# Fitting an antibody to a 4Fe-4S dicluster protein

The starting design is an antibody Fv that sits across loops and short helical stretches of a 4Fe-4S dicluster domain-containing protein from Paeniclostridium sordellii.

Target: MIDNLGEKFKSKIKVDCTACKYCIPCPRGVNIPGCFEALNNASMFDDVESVKINMYKFIEENESDASMCIECGKCEAMCPQHINIIDKLKEVKYTFK

Starting design: VH: EVQLQQSGPELVKPGASVKMSCKASGYSLNYRFMHWVKQKPGQGLEWIGYINLDDGSTKYNEKFKGKATLTSDKSSSTAYMELSSLASEDSAVYYCARAGEPGSLAYWGQGTLVTVSA VL: NIMMTQSPSSLAVSAGEKVTMSCKSSQSLFDSYMGINLLAWYQQKPGQSPKLLIYWASTRASGVPDRFTGSGSGTDFTLTISSVQAEDLAVYYCHQRYSGNTFGGGTKLEIK

Folding the sequences together gives this model.
């Protein structure tokens, strides 16, 4: 029972980010781990609007959301998980638009 | 370097309105929000609100709802603040400011002095 | 709404002395996703606009002398000036942008 629930949550994870923070600081101040947590929560709970109101709006208000990304690639060079961070931030931006 | 140029000082009568401007220029970190901050003579800084220069949406400190109205002209990179029903407590310097890093306001205008003659 | 309390309200010291001033928030300002505190310090000299000194509680803004040090975490923050110069005459404000925007009441620094 617990193993099946854990597998369902894993299948809904959009970005396999460990929140290690090696990508911080971003030159444009993007809160990369926070953006990814919001994306994953929206998928895992199937509720974009609630995650937008309760989490992503605060990232936006601090001007650290995905729209600040200039695609410089510094974060991808630092990521030990080899995440395509730029592409995933575009997905974050689309998701919470 | 981002520069914020504010409109000149205003001397106004009680009950009137005033509209001031803040124009952004220079090489750009054009962050989305323009913040506005009030400072009465000899007193501290008080956040009024911001306007999103991309879509015109606003957020206000509750204290300033009904007093301040924020607008913008995207084509000229200019934000505006209108103060209505002016009273002596509205006499202050009003600053516009923009973010640098998250959690900071790195760029400040020179301030617009509003004096309400009582 | 997050309240910001600064102390002392004013102090006077001789040039060369060390100064510390306190800023306390009613809620934690720590952002666990970025691993930073969303707290800034500003210097405002007489007749001038505020100038950013410190962001993320402890990171100096560009061009700020290293005698200015920010420290603290969560709800308790300190600005330290290790050897005060005459040009440091100013009011110092802390500011949070964790949730909304709140400035502290300021600490006025005078040079004897």
């Amino acid at each position: 029972m617990i193993d099946n629930l854990g597998e369902k949550f894993k299948s809904k994870i959009k970005v396999d980010c460990t929140a290690c923070k090696y990508c911080i600081p971003c030159p444009r101040g993007v809160n990369i781990p926070g953006c990814f947590e919001a994306l994953n929560n929206a998928s895992m709970f199937d509720d974009v609007e609630s995650v937008k109101i309760n989490m992503y709006k605060f990232i936006e208000e601090n001007e650290s959301d995905a729209s600040m990304c200039i695609e410089c690639g510094k974060c991808e060079a630092m990521c030990p998980q080899h995440i395509n961070i730029i592409d995933k931030l575009k997905e974050v931006k689309y998701t919470f638009k | 370097e981002v520069q914020l140029q504010q409109s000149g000082p205003e001397l106004v009568k009680p009950g009137a309105s005033v509209k001031m401007s803040c124009k952004a220029s220079g090489y750009s970190l054009n962050y989305r929000f323009m913040h506005w901050v009030k400072q009465k003579p000899g007193q501290g800084l008080e956040w009024i609100g911001y306007i999103n220069l991309d879509d015109g949406s606003t957020k206000y400190n509750e204290k300033f709802k009904g007093k301040a109205t924020l607008t913008s002209d995207k084509s000229s990179s200019t934000a505006y603040m209108e103060l209505s029903s002016l009273a002596s407590e509205d006499s202050a310097v009003y600053y516009c400011a923009r973010a640098g890093e998250p959690g900071s306001l790195a760029y400040w205008g020179q301030g617009t002095l509003v004096t309400v003659s009582a | 709404n997050i309240m910001m309390t600064q102390s002392p309200s004013s102090l006077a010291v001789s040039a060369g002395e060390k100064v510390t001033m306190s800023c306390k928030s009613s809620q934690s300002l720590f952002d666990s996703y970025m691993g930073i505190n969303l707290l800034a310090w500003y210097q405002q000299k007489p007749g001038q606009s505020p100038k950013l000194l410190i962001y993320w509680a402890s990171t100096r803004a560009s061009g700020v002398p290293d005698r200015f040090t920010g420290s603290g975490s969560g709800t308790d923050f300190t600005l330290t000036i290790s050897s005060v110069q005459a040009e440091d005459l100013a009011v110092y404000y802390c500011h949070q942008r964790y949730s909304g925007n709140t400035f502290g009441g300021g600490t006025k620094l005078e040079i004897k």

Numbering runs sequentially along each chain. Antibody residues are marked VH or VL, and unmarked residues are the target's. VH Arg32, VH Lys59 and VL Arg97 face an acidic stretch from Glu60 to Asp65, while CDR-L1 lies over Lys21, Ile24, Asn31 and the helix beginning at Pro33.

Each candidate is made from, and compared with, the best design so far. All structures and effects here come from computation, not experiment.

## CDR-H1 and its light-chain partners

VH Phe33 rests against Glu60, Glu61 and Glu63. Does VH F33L leave predicted affinity intact? Yes. Leucine loses Glu60 but keeps the others, including a backbone hydrogen bond to Glu63, so the ring seems dispensable. Phenylalanine stays.

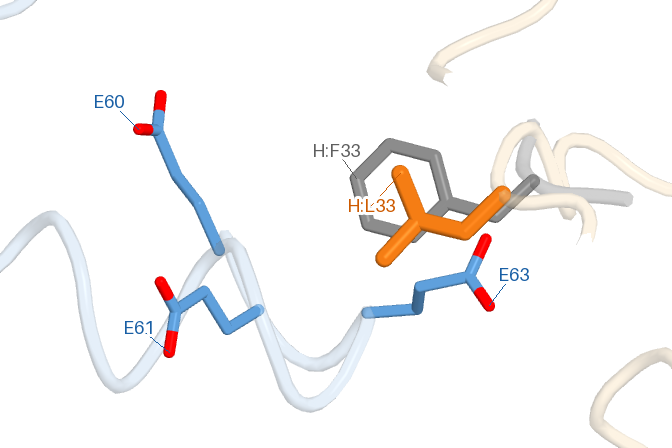
VH F33L beside Glu60, Glu61 and Glu63, with the old side chain gray, the new one orange and target residues blue. Throughout, dashed lines are the polar contacts of just the one model drawn; the text counts only contacts that most of the models share.

VH Tyr31 leans on Met68. Is VH Y31F predicted to bind more strongly? No, it appears comparable and is set aside. Phenylalanine only grazes Glu63, and VH Leu29 loses Arg28, suggesting that neither original contact contributes much.

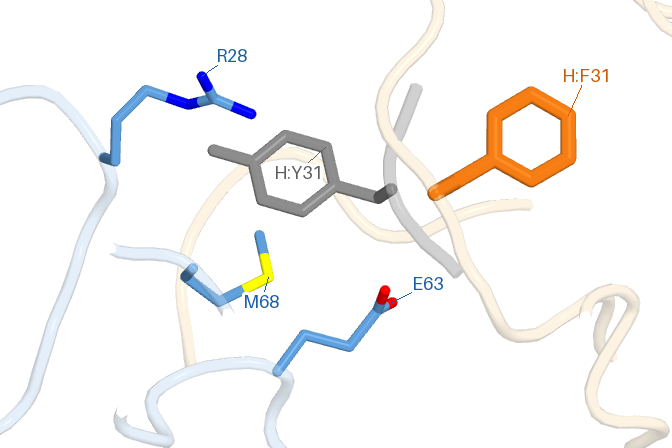
VH Y31F with Arg28, Glu63 and Met68.

VH Arg32 forms a salt bridge with Asp65 and hydrogen bonds with Glu60 and Glu63. VL Arg97 pairs with Glu63 and bonds to Glu61's backbone. What happens to predicted affinity with VH R32S plus VL R97N? It falls sharply, and the pair is discarded. The antibody cannot be placed reliably, but removing two positive charges from an acidic surface is a plausible cause.

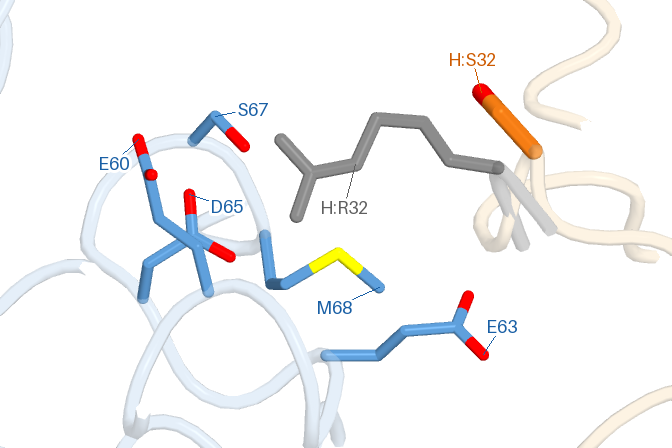
VH R32S, laid onto the earlier pose, near Glu60, Glu63 and Asp65.

VL Met34 nestles against Ile24 and Asn31. Does predicted affinity survive VL M34D together with VH R32K, at the Asp65 salt bridge? No, it drops steeply, so neither is kept. The pose is again uncertain. Lysine may lack arginine's hydrogen-bonding range, or aspartate may resent its greasy neighbor.

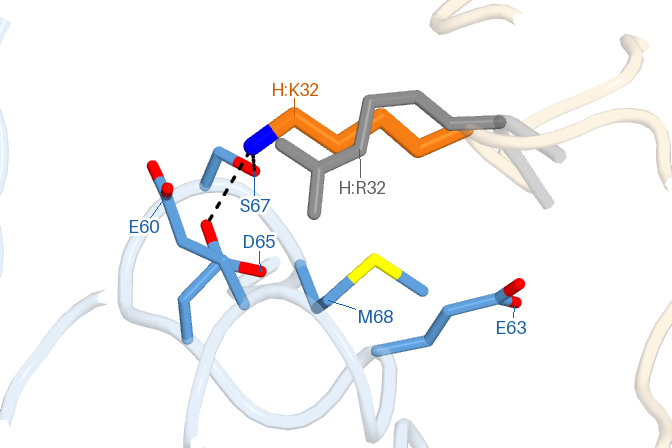
VH R32K near Glu60, Glu63 and Asp65.

VL Ser32 hydrogen-bonds to Lys21 through its backbone. Is VL S32T expected to bind more tightly? No, about equally, and serine stays. The bond persists, as suits one that needs no particular side chain.

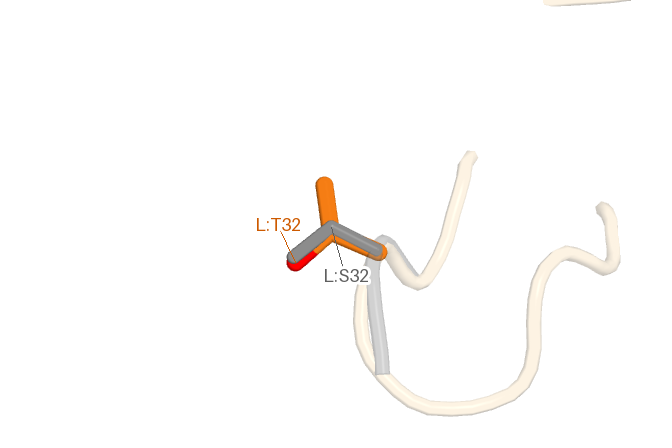
VL S32T, with no target residue close enough to draw.

VL Gly35 skims Lys21, and VH Tyr31 still meets Met68. How does predicted affinity respond to VH Y31Q plus VL G35A? It holds steady, and neither is adopted. Glutamine just brushes Glu63, while alanine settles against Lys21 and VL Ser32 loses its bond there, perhaps an even trade.

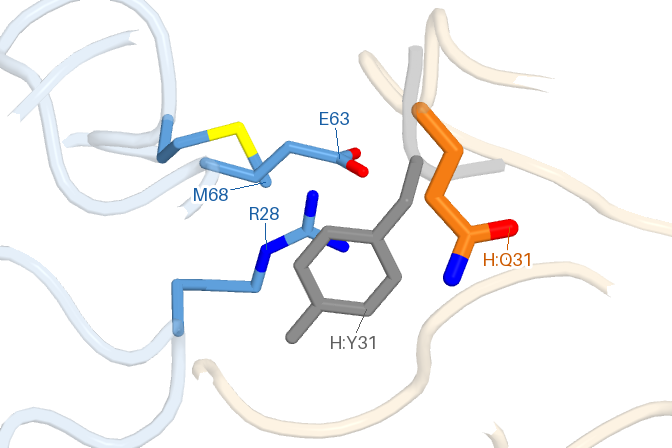
VH Y31Q with Arg28, Glu63 and Met68.

## Around Glu61, Asn62 and Glu63

VL Arg97 holds Glu63 and the backbone of Glu61. Does VL R97K preserve predicted affinity? It actually increases it, making this the best design so far. Lysine keeps the Glu61 bond and gains a backbone hydrogen bond with Asn62. VH Arg32 takes over the Glu63 salt bridge while releasing Glu60, and VH Leu29 slips from Arg28. A slimmer positive side chain may simply fit this loop better.

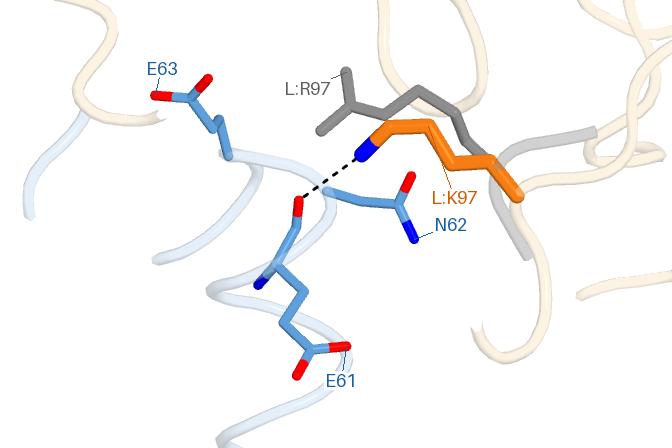
VL R97K with Glu61, Asn62 and Glu63.

VH Tyr31 now touches both Glu63 and Met68. Is VH Y31S predicted to strengthen binding? No, it looks comparable, and tyrosine stays. Serine hydrogen-bonds to Glu63, while VH Arg32 swaps that salt bridge for Glu60 and VL Lys97 releases Glu61. The position evidently tolerates very different sizes.

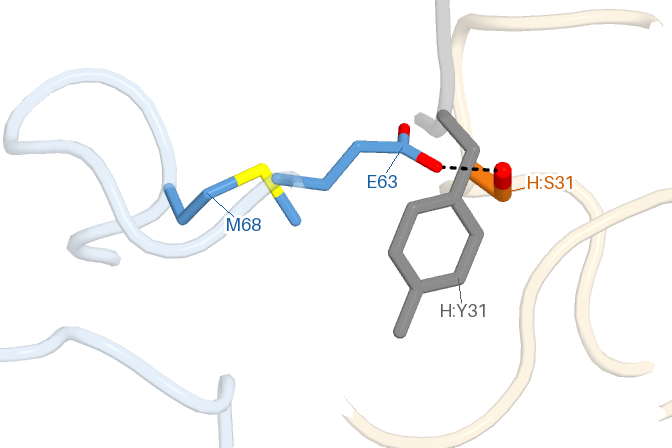
VH Y31S with Glu63 and Met68.

VL Tyr33 spreads over Pro33, Gly34, Glu37 and Met55, and VL Ser99 lightly meets Phe58. Where do VL Y33I and VL S99K take predicted affinity? Down, so both are dropped. Lysine lies against Phe58, but isoleucine keeps only Pro33, adding a backbone bond to Lys21. VL Asp31 also loses Asn31. The uncovered helix is a likely cost, though either mutation could contribute.

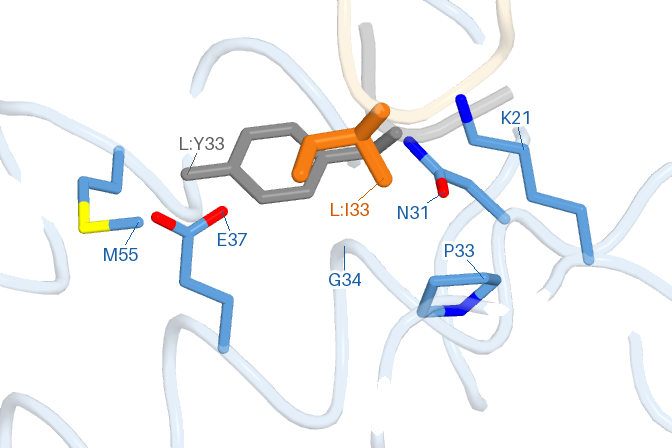
VL Y33I with Lys21, Pro33, Gly34, Glu37 and Met55.

VH Tyr50 hydrogen-bonds to Glu61, and VL Ser99 still sits at the edge of Phe58. Is predicted affinity intact after VH Y50T plus VL S99Y? No, it declines, and the pair is rejected. The new tyrosine meets Phe58, but threonine has no lasting contact. VH His35 picks up Glu63 as VH Tyr31 and VH Arg32 lose it. That reshuffling may outweigh the added packing.

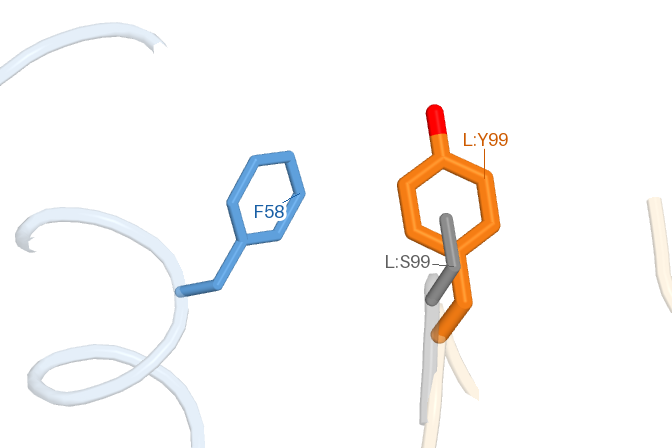
VL S99Y beside Phe58.

VH Leu29 makes only glancing contact with Arg28. Should VH L29I bind more strongly? No, the prediction is similar, and leucine stays. Isoleucine has no steady partner, consistent with a peripheral position.

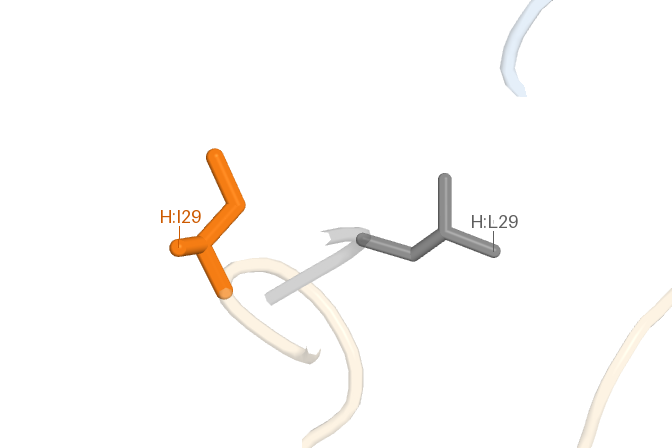
VH L29I, with the old binder laid onto the new pose and no target residue close enough to draw.

VL Lys97 hydrogen-bonds with Glu61 and Asn62. What does VL K97N do to predicted affinity? It lowers it, so lysine remains. Asparagine merely rests against Asn62, and neighbors lose bonds to Glu61, Asn62 and Glu63. Reach and positive charge, which lysine and arginine share, probably matter here.

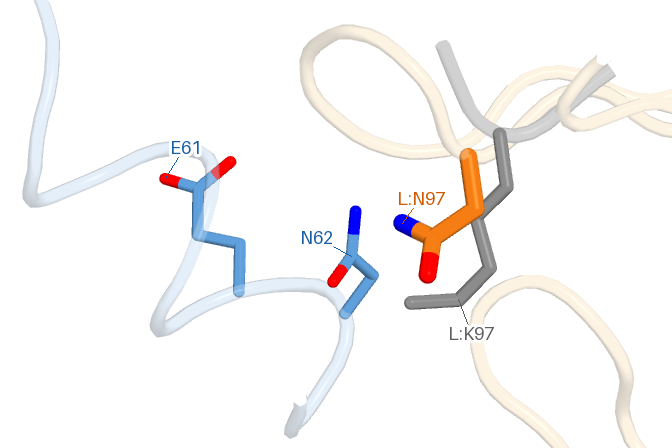
VL K97N with Glu61 and Asn62.

## CDR-L1 and the CDR3 loops

VL Asp31 hydrogen-bonds to Asn31, and VL Leu38 scarcely reaches Asn62. Do VL D31E and VL L38Y together maintain predicted affinity? They raise it, and both enter the best design so far. Tyrosine lies against Asn62, while glutamate only brushes Asn31 and Phe58. The larger ring may fill a gap, though neither mutation is tested alone. The gain comes despite VH Arg32 losing its Glu63 salt bridge and VH Tyr50 its Glu61 bond.

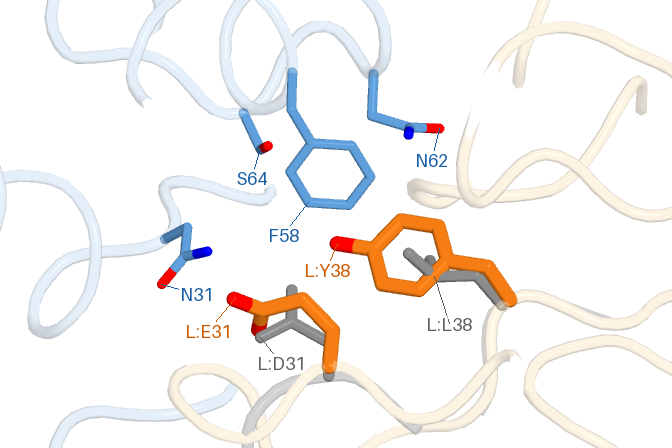
VL L38Y and VL D31E with Asn31, Phe58, Asn62 and Ser64.

VL Gly35 still hovers near Lys21. Is VL G35H predicted to bind better? No, much the same, and glycine stays. Histidine contacts Lys21 as alanine did, so this spot seems to offer room but little reward.

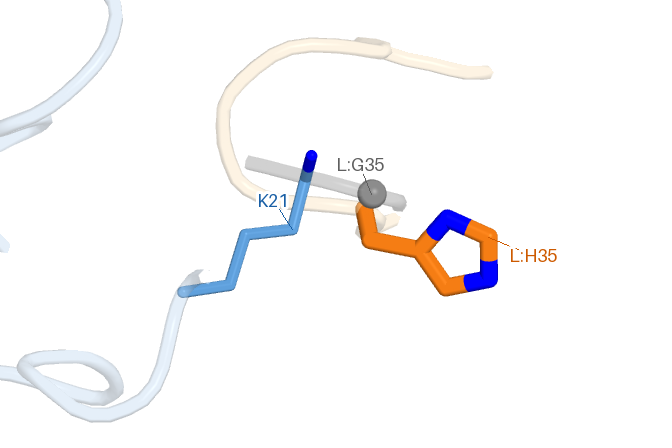
VL G35H beside Lys21.

VH Pro102 sits against Gly29. How does predicted affinity change with VH P102N? It falls, and proline is retained. Asparagine keeps the contact and adds a hydrogen bond to Gly29's backbone, so contacts do not explain the loss. Proline's rigidity may help shape CDR-H3.

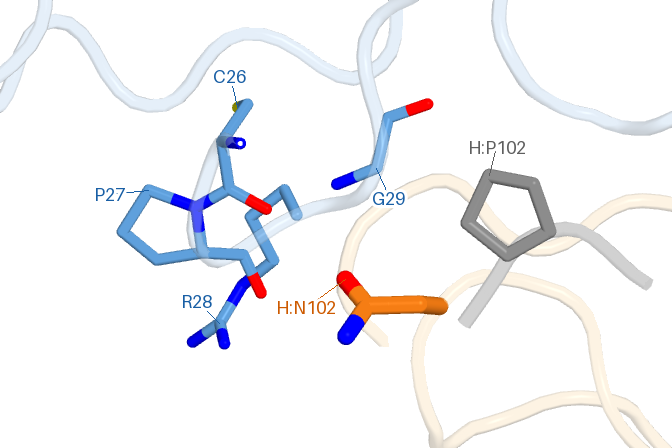
VH P102N near Cys26, Pro27, Arg28 and Gly29, with the old binder laid onto the new pose.

VH Phe33 meets Glu61 and Glu63, and VL Tyr33 covers its helical patch. Does predicted affinity withstand VH F33L plus VL Y33E? No, it drops, and neither is kept. Leucine holds only Glu63, while glutamate abandons the packing and brings negative charge close to Glu37. Since VH F33L alone was neutral in an earlier background, VL Y33E is the likelier cause.

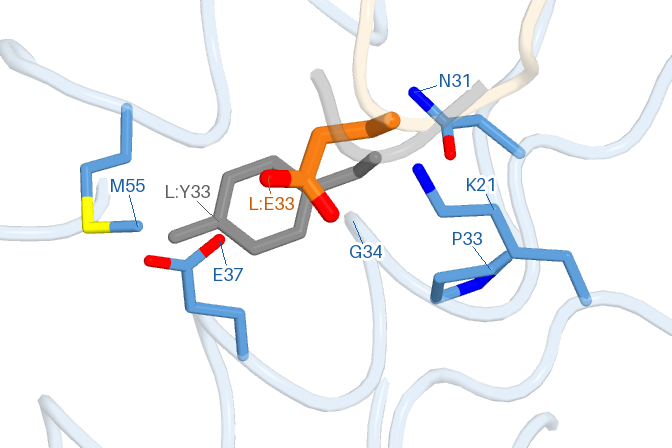
VL Y33E with Pro33, Gly34, Glu37 and Met55.

VL Asn101 has no persistent contact with the target. Is VL N101H predicted to bind more strongly? Yes, it appears to, and it is kept. Histidine has no steady partner either, but VH Pro102 gains Arg28 and VL Met34 gains Ile24. Any benefit is probably indirect, perhaps through loop positioning.

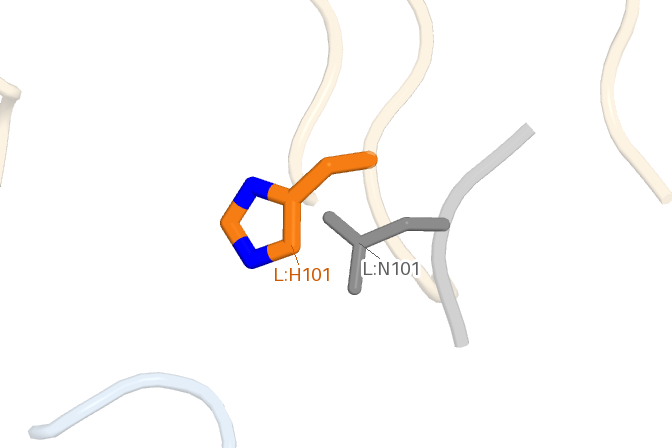
VL N101H, with no target residue close enough to draw.

## What this target wants

The best design overall carries VL D31E, L38Y, R97K and N101H. It is predicted to bind far better than the start, with a confidently modelled interface.

Final design: VH: EVQLQQSGPELVKPGASVKMSCKASGYSLNYRFMHWVKQKPGQGLEWIGYINLDDGSTKYNEKFKGKATLTSDKSSSTAYMELSSLASEDSAVYYCARAGEPGSLAYWGQGTLVTVSA VL: NIMMTQSPSSLAVSAGEKVTMSCKSSQSLFESYMGINYLAWYQQKPGQSPKLLIYWASTRASGVPDRFTGSGSGTDFTLTISSVQAEDLAVYYCHQKYSGHTFGGGTKLEIK

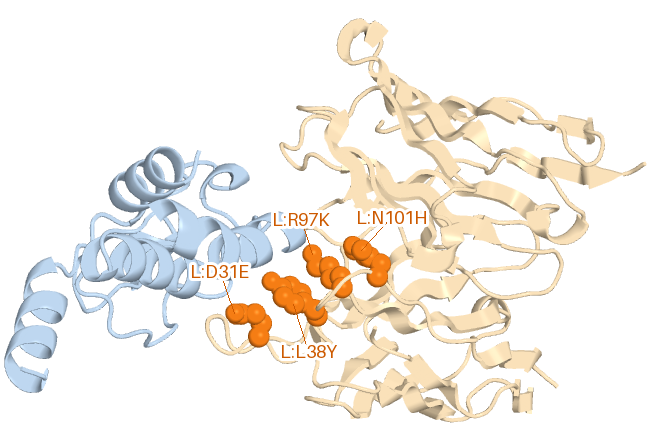
The final complex, with the target pale blue, the binder pale orange and mutated side chains as orange spheres.

The predictions favor positive side chains along the acidic loop. VH Arg32 pairs with Asp65, VH Lys59 with Glu61, and VL Lys97 bonds to Asn62's backbone. At VL 97, lysine does better than arginine or asparagine. Both candidates replacing VH Arg32 fare very poorly, though each carries another mutation.

They also favor broad packing from VL Tyr33 over Pro33, Gly34, Glu37 and Met55, with hydrophobic VL Met34 against Ile24 and VH Pro102 against Arg28 and Gly29. VL Tyr38 beside Asn62 is favored jointly with VL Glu31, which hydrogen-bonds to Asn31 in the final model. Histidine is preferred at VL 101, just off the interface.

VH 29, 31 and 33 and VL 32 and 35 tolerate the changes tried without gaining from them. The predictions argue against stripping positive charge from the acidic loop's partners, placing acids near Glu37 or Ile24, shrinking VL Tyr33, or trading VH Pro102 for an extra hydrogen bond.